A binder for this site on a mycobacterial TetR-family transcriptional regulator faces a mixed chemical problem. The largely helical surface carries exposed phenylalanines and aliphatic groups, which favor burial, beside charged side chains, which are costly to strip of water. All structures and outcomes here are computed by a prediction model, and real binding may differ.

Target sequence: MSKSGILTVFGNREAIQLAAVAEARQVYIDVVIRPALSCPPGAARLDALLDSWLAYLRAEVFPGGCFVSATSVEFGHRTGPVADAVRNLKKEWLDLLENEFSVAGSPDPAEDAFRVDAYLCAGNTRRELFGTDAGLERARTLAGRVVENYRT

Starting minibinder, three helices in 65 residues: MTEEDRERLIELVRQIAADDLDSSVWIMAMIHYVLRVADESPPEEVEEIIEALEEFLERYRRERR

This is the structural model for those sequences.
Amino acid sequence: MSKSGILTVFGNREAIQLAAVAEARQVYIDVVIRPALSCPPGAARLDALLDSWLAYLRAEVFPGGCFVSATSVEFGHRTGPVADAVRNLKKEWLDLLENEFSVAGSPDPAEDAFRVDAYLCAGNTRRELFGTDAGLERARTLAGRVVENYRT
Amino acid sequence: MTEEDRERLIELVRQIAADDLDSSVWIMAMIHYVLRVADESPPEEVEEIIEALEEFLERYRRERR
Repeated sequence: MSKSGILTVFGNREAIQLAAVAEARQVYIDVVIRPALSCPPGAARLDALLDSWLAYLRAEVFPGGCFVSATSVEFGHRTGPVADAVRNLKKEWLDLLENEFSVAGSPDPAEDAFRVDAYLCAGNTRRELFGTDAGLERARTLAGRVVENYRT
Repeated sequence: MTEEDRERLIELVRQIAADDLDSSVWIMAMIHYVLRVADESPPEEVEEIIEALEEFLERYRRERR
């Protein structure tokens, strides 16, 4: 990324917001996704993704919780390029989970991905509201039970 | 980059982002972005980035009066 990229971004507020989404996406790739890629596709990778996600939230990379979870609720009903970028972030995450469940042999990868994502969102919400990691631990446990069906 | 430049960049991003991006998650994502680019830049380019952000903030404040 060059200096010229920063100067372009600070030319208007929408560009600032889009750059924030892109940066959060890159952080998520580096912290949550890349560490799990060393595991074989399917159930092992799903377990690694859950562990990486838990670590990401414990580190409080972004105060206010998971960027994807927080912005999905805030922007879900809005229109425009920033809302589209937020939708694309969530879609990429859900598609990743769905693909790994498909590789794992799930008869309904979309439902399994939905279930896991729901537990993670609930865990994030509890941690933000109550200030302890207990909600994240419960989310990891419940999501892990979904993955358990496909471990050999 | 110097610690002084780092602190100035953080403060500028906070001021620019505060009105429509009160959420800590948005502000921190923008800080991450700016600091990453500054770390990848030669020191003289960091000063140019600071100047550009200061100019943007001045225009922004003028338009809000």

Each candidate makes one or more swaps in the incumbent, the best binder so far.

## Candidate 1

Problem. Binder H32, in helix 2, lies against target E23. Is H32->L predicted to be a better binder than the starting design?

Solution. No, they are on par, and the incumbent stays. Leucine keeps E23 and adds target F62, but binder A29 loses F62, so the changes may cancel.

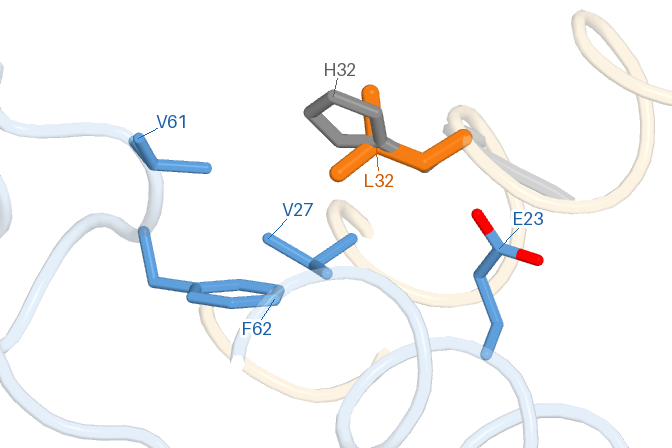
H32->L near target E23 and F62, with the old side chain gray, the new one orange and target residues blue. Each close-up shows one of several predicted models, with close polar atoms joined by dashes; only those that persist from model to model count as bonds in the text.

## Candidate 2

Problem. In helix 2, binder W26 hydrogen-bonds to target E74 and touches target Q17, A20, V21, F67, T71, F75 and V82. Binder M28 meets target F62 and P63. Label W26->L/M28->Q as gain, loss or neutral for predicted binding.

Solution. Gain, giving a new incumbent. L26 keeps only F67 and F75, and Q28 only P63. Shedding bulk may let the helix seat better, though neither swap is tested alone.

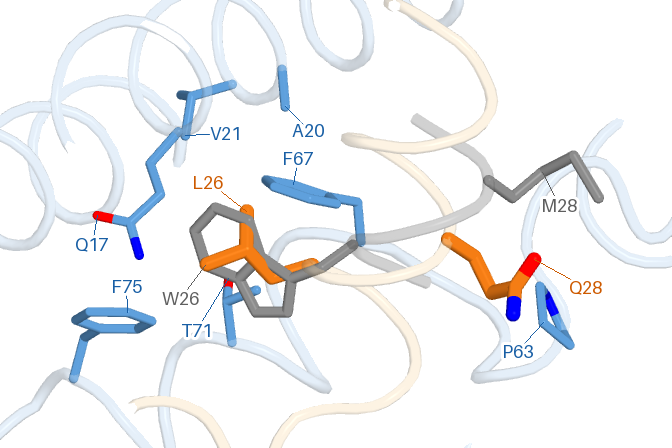
W26->L/M28->Q near target P63, F67 and F75.

## Candidate 3

Problem. Binder Y33, in helix 2, contacts target V9, F10, A19 and E23. Does Y33->I reduce predicted binding?

Solution. Yes, sharply, and no reliable pose emerges. Short, branched isoleucine probably cannot span a patch that suits tyrosine's flat ring and polar tip.

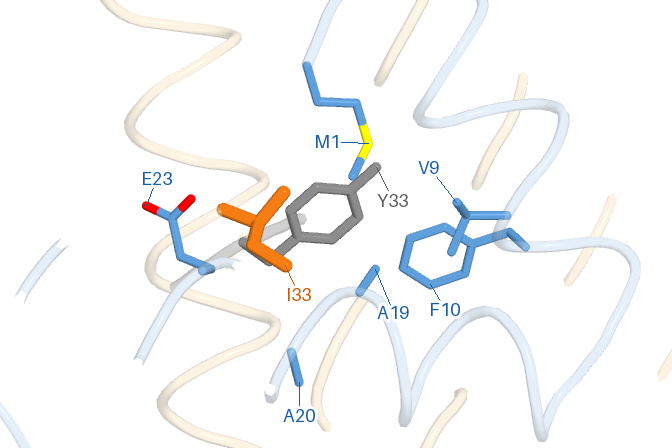
Y33->I near target V9, F10, A19 and E23.

## Candidate 4

Problem. Binder V34, in helix 2, touches target F10. In helix 3, E45 meets target I6 and hydrogen-bonds to the target M1 backbone, while F56 covers target G11 and R13. Predict how V34->R/E45->V/F56->I affects complex formation.

Solution. It is predicted to be strongly disfavored, with no dependable placement of the binder. Putting a charge against F10 is a plausible cause, but any of the swaps could contribute.

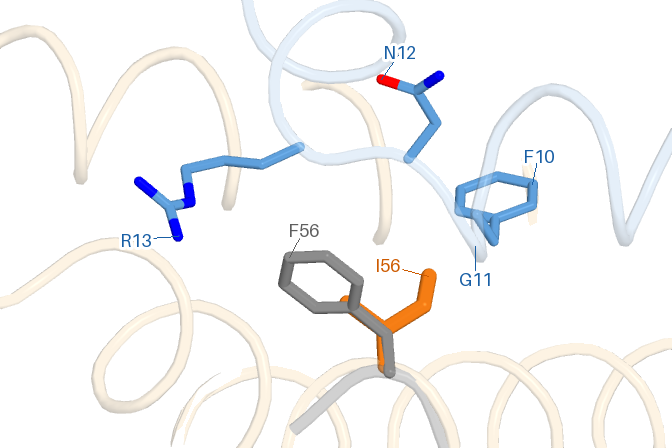
F56->I, laid onto the earlier pose, near target G11 and R13.

## Candidate 5

Problem. Binder D20, in helix 1, forms a salt bridge with target R13. Does D20->L weaken the modelled interaction?

Solution. Yes, severely, leaving the pose uncertain. Leucine is roughly aspartate's shape but cannot pair with arginine, so the polar group likely matters.

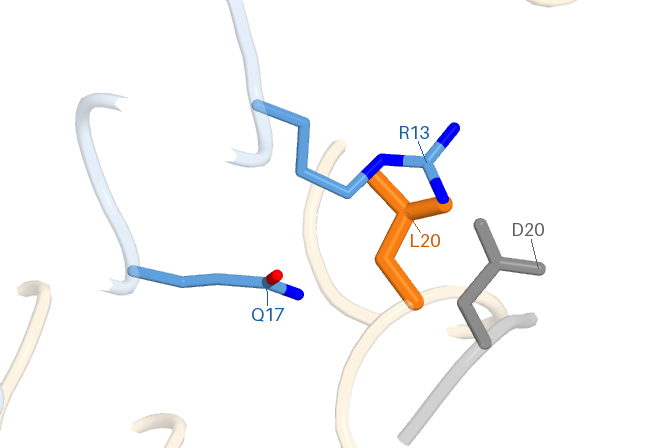
D20->L, laid onto the earlier pose, near target R13 and Q17.

## Candidate 6

Problem. Binder A52, in helix 3, rests on target F10. Is A52->G expected to outperform the incumbent at binding?

Solution. No, it underperforms. Glycine only grazes target L7. Removing the methyl group probably costs both nonpolar packing and helix stability.

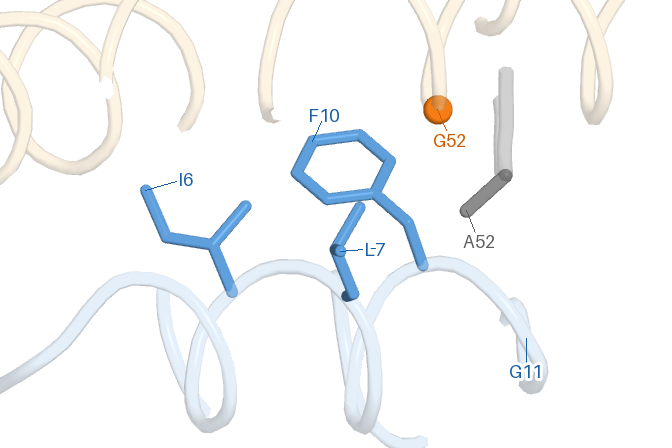
A52->G near target L7 and F10.

## Candidate 7

Problem. In the incumbent, binder H32 hydrogen-bonds to target E23, A52 touches target F10, and F56 covers target G11 and R13. Is H32->L/A52->V/F56->Q a better binder in the prediction?

Solution. Yes, and it becomes the incumbent. L32 meets target F62, and V52 reaches target I6, L7 and F10. Q56 hydrogen-bonds to the target backbone at F10 and R13. Fuller packing and satisfied backbone groups may both help. H32->L alone was neutral earlier, which hints at the other two swaps without separating them.

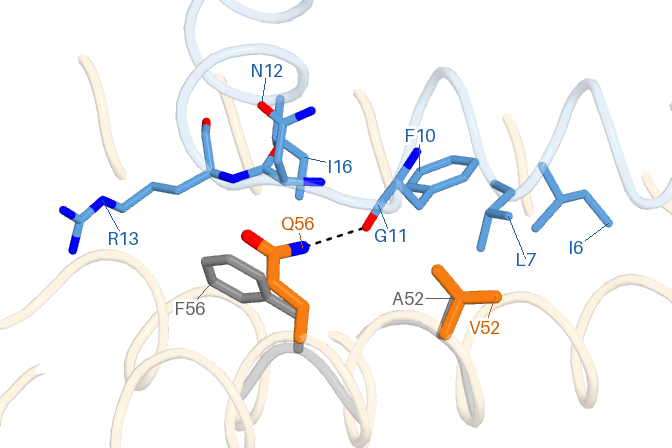
A52->V and F56->Q near target I6, L7, F10 and R13.

## Candidate 8

Problem. Binder loop residue L21 touches target E74 and F75, and binder L26 meets target F67 and F75. In helix 3, E48 lies on target I6 and pairs with target K3. Is L21->V/L26->M/E48->D a predicted gain, loss or neutral for binding?

Solution. Loss. M26 adds target Q17 and V21, but V21 on the binder leaves F75, and D48 keeps the salt bridge while losing I6. The shortened side chains may give up more than methionine adds.

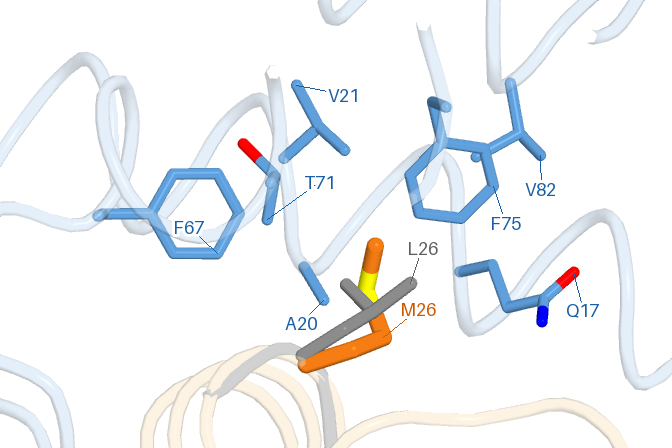
L26->M near target Q17, V21, F67 and F75.

## Candidate 9

Problem. Binder L32 sits against target F62. Does L32->V reduce computed binding?

Solution. Yes, it does. Valine misses F62 and scarcely meets target E23, although binder A29 regains F62. Since histidine and leucine fared alike, valine's shorter reach or poorer helix propensity may be responsible.

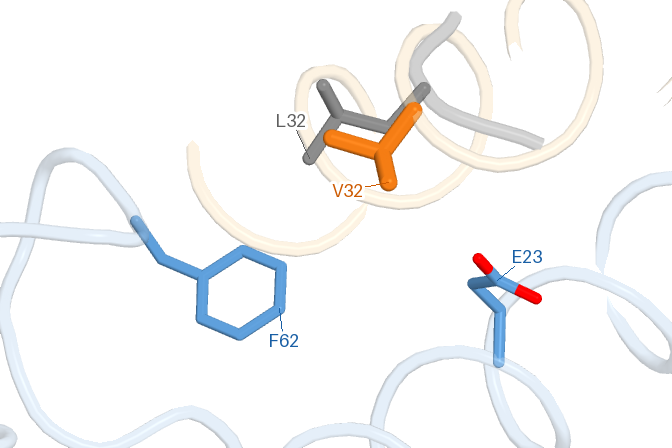
L32->V near target E23 and F62.

## Candidate 10

Problem. Binder M30, in helix 2, lies across target I16, Q17 and A20. Binder E48 pairs with target K3, and R59, in helix 3, hydrogen-bonds to the target G11 backbone. What does M30->E/E48->Q/R59->K do to complex formation?

Solution. It is predicted to disfavor it. E30 keeps those neighbors and gains a salt bridge to target R13, but Q48 loses K3 and K59 holds no lasting contact. Those losses, or a carboxylate in partly nonpolar surroundings, could outweigh the new pair.

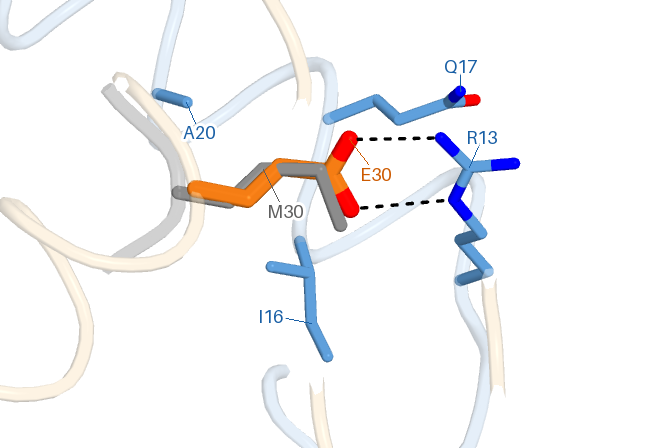
M30->E near target R13, I16, Q17 and A20.

## Candidate 11

Problem. Binder loop residue S23 touches target E74 and hydrogen-bonds to it through the backbone. Does S23->N weaken the predicted interaction?

Solution. No, it is essentially unaffected, and the incumbent stays. N23 has no persistent target contact, suggesting that this link contributes little.

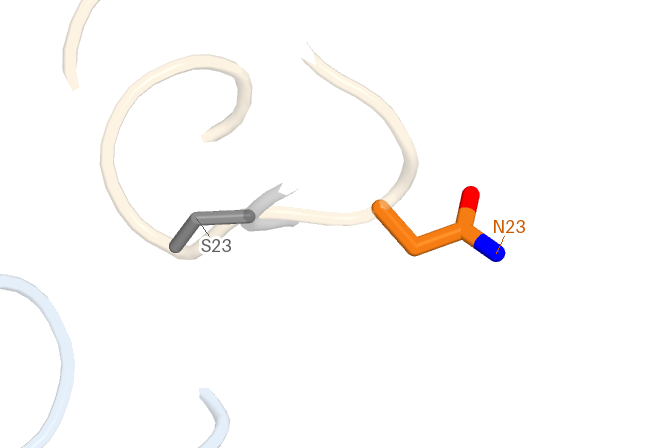
S23->N, with the old binder laid onto the new pose and no target residue near enough to draw.

## Candidate 12

Problem. Binder R36, in helix 2, forms a salt bridge with target E23. Does R36->Y outperform the incumbent in modelled binding?

Solution. No, it falls short. Tyrosine merely brushes E23, and binder V25 loses target F62. A neutral ring seems a poor substitute for a flexible cation beside this glutamate.

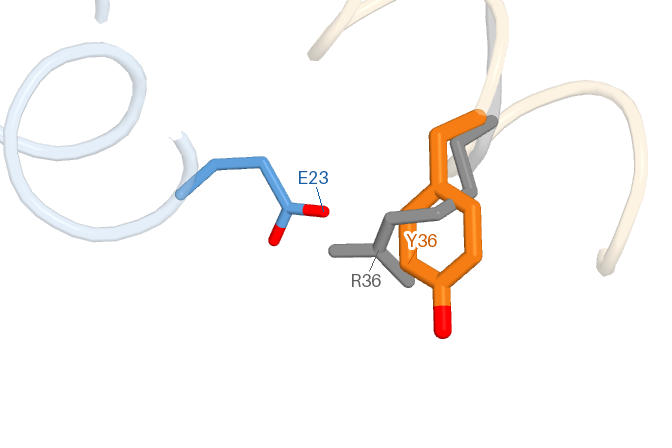
R36->Y near target E23.

## Candidate 13

Problem. Binder loop residue D22 makes a backbone hydrogen bond to target E74, despite their like charges. Binder I49, in helix 3, contacts target I6 and F10. Is D22->A/I49->L expected to be the better binder?

Solution. No, it is far poorer. A22 hardly meets E74, and L49 keeps I6 but loses F10. Isoleucine's particular branching may matter, or aspartate may help shape the loop; the pair cannot tell us which.

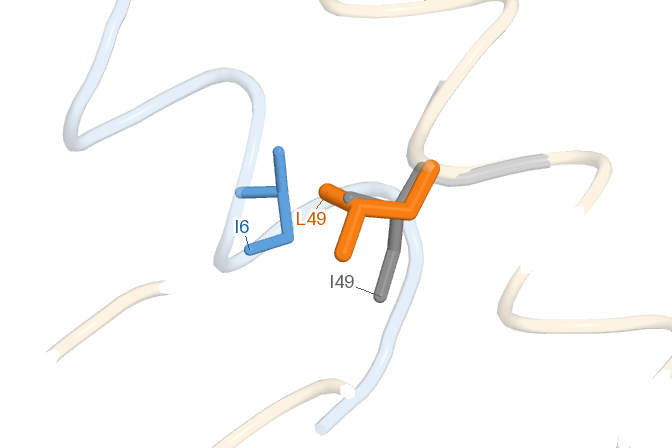
I49->L near target I6, with the old binder laid onto the new pose.

## Candidate 14

Problem. Binder E45 hydrogen-bonds to the target M1 backbone and touches target I6, while binder I49 meets I6 and target F10. Classify E45->Y/I49->W as gain, loss or neutral for predicted binding.

Solution. A large loss. Y45 only skims M1, and W49 lies on M1 and I6. Both position 49 and binder Y33 lose F10, suggesting that the added bulk disrupts packing around that ring.

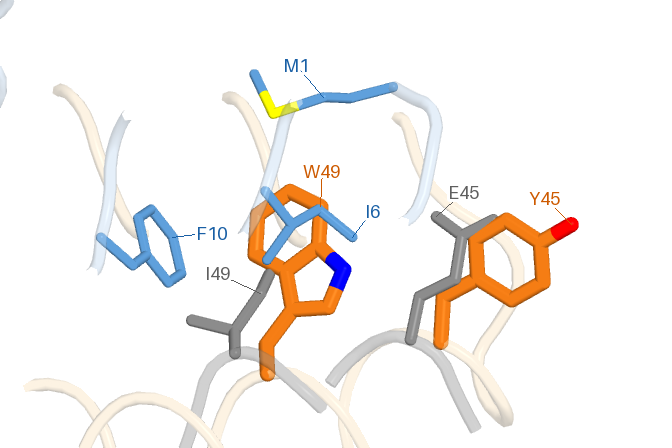
E45->Y/I49->W near target M1, I6 and F10.

## Candidate 15

Problem. Binder S24, at the start of helix 2, lightly touches target P63. Does S24->P reduce predicted binding?

Solution. No, it increases it, making a new incumbent. P24 settles against P63, while binder D22 and S23 lose their backbone bonds to target E74. Proline suits a helix's first turn and probably stiffens it while supplying nonpolar surface.

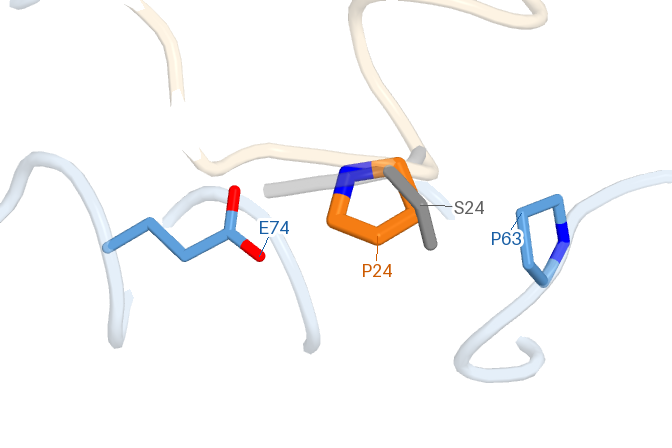
S24->P near target P63 and E74.

## Candidate 16

Problem. Binder Y60, late in helix 3, makes only glancing contact with target R13. Predict the effect of Y60->L on complex formation.

Solution. Complex formation is predicted to be favored, and this candidate takes over as incumbent. L60 lies against R13, and binder L21 makes contact with target F75. Leucine may fit arginine's aliphatic stem better than the larger ring does.

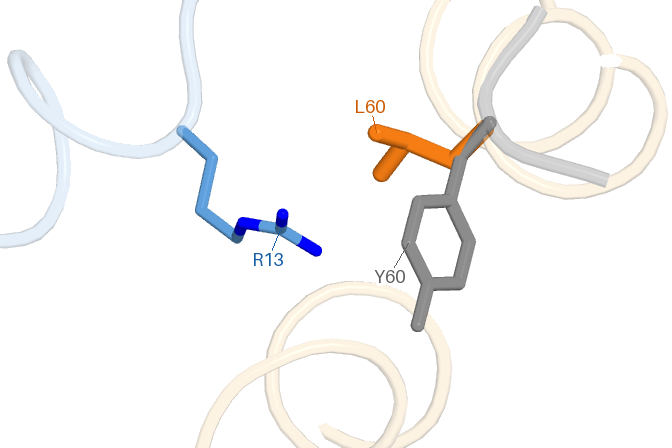
Y60->L near target R13.

## Candidate 17

Problem. Binder M30 spans target I16, Q17 and A20. Does M30->A weaken the computed interaction?

Solution. Yes, greatly. Alanine barely reaches target I16 and A20, while binder I16 loses target R13 and binder L21 loses target F75. Methionine likely fills a space on which neighboring contacts depend.

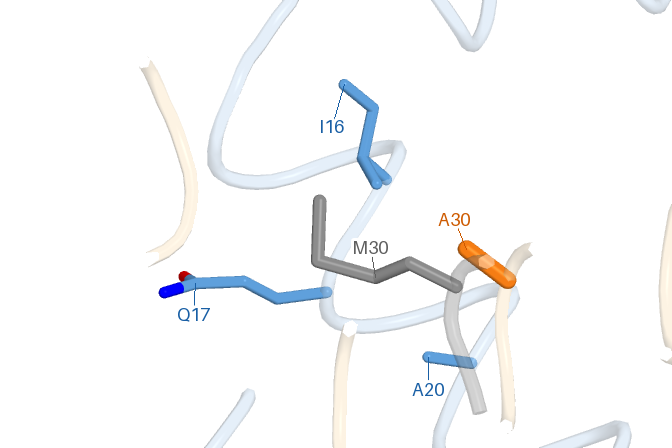
M30->A near target I16, Q17 and A20.

## Candidate 18

Problem. Binder D19, in helix 1, pairs with target R13, and binder M30 again covers target I16, Q17 and A20. Is D19->L/M30->A predicted to outperform the incumbent at binding?

Solution. No, it underperforms. The pose shifts, L19 finds no stable partner, and A30 makes only faint contacts. Lost packing at position 30 is a likely cause, but the contacts do not explain why the drop is milder than with M30->A alone.

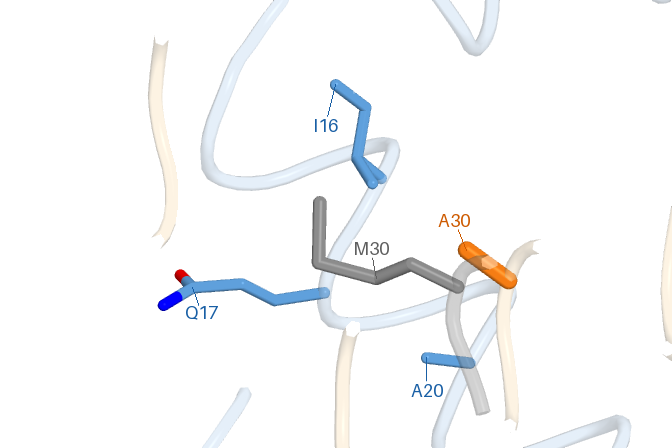
The M30->A swap of this pair near target I16, Q17 and A20.

## Candidate 19

Problem. Binder V13, in helix 1, has no sustained contact with the target. Is V13->T predicted to make a better binder?

Solution. No, a much poorer one. T13 also stays clear of the target, so direct contact offers no explanation. Binder I16, E45 and E48 each lose an interaction, perhaps because the hydroxyl disturbs the binder's own packing.

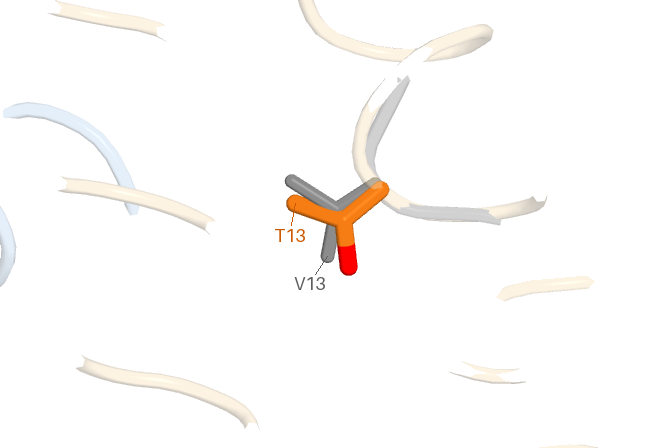
V13->T, with no target residue near enough to draw.

## What the target wants

The best design is candidate 16, carrying S24->P/W26->L/M28->Q/H32->L/A52->V/F56->Q/Y60->L. It is predicted to bind far better than the start, with a confidently modelled interface.

Final sequence: MTEEDRERLIELVRQIAADDLDSPVLIQAMILYVLRVADESPPEEVEEIIEVLEEQLERLRRERR

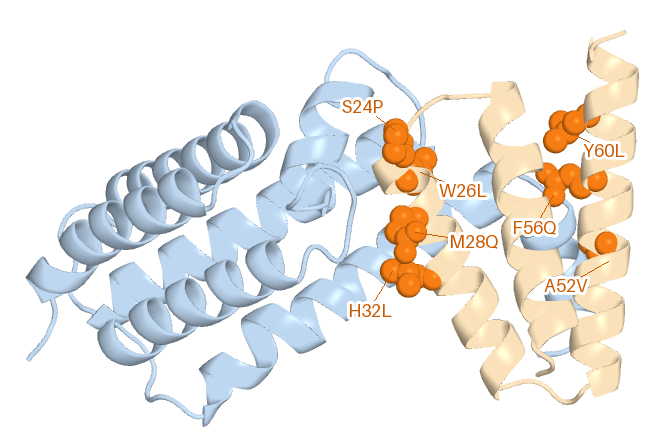
The final complex, with the target pale blue, the binder pale orange and side chains that differ from the start as orange spheres.

The predictions favor close, mostly nonpolar packing around target I6 and F10, supplied by binder Y33, V34, V37, I49, V52 and L53. Along helix 2, they favor the long side chain of M30 over target I16, Q17 and A20, and proline at 24 against target P63. Binder V25, L26 and L32 cover the aromatic patch of target F62, F67 and F75 with moderate aliphatic groups.

At the polar edges, the predictions favor aspartate at binder 20 and leucine at 60 beside target R13, and arginine at 36 opposite target E23. Binder Q56 and R59 hydrogen-bond to the target backbone, though neither is tested alone. Binder position 23 appears more forgiving.

They argue against shrinking binder positions 30, 32, 33 or 52, removing the charge at 20 or 36, and making position 13 polar even though it lies off the interface. Added bulk or charge around target F10 also looks risky, but that evidence comes only from combined swaps.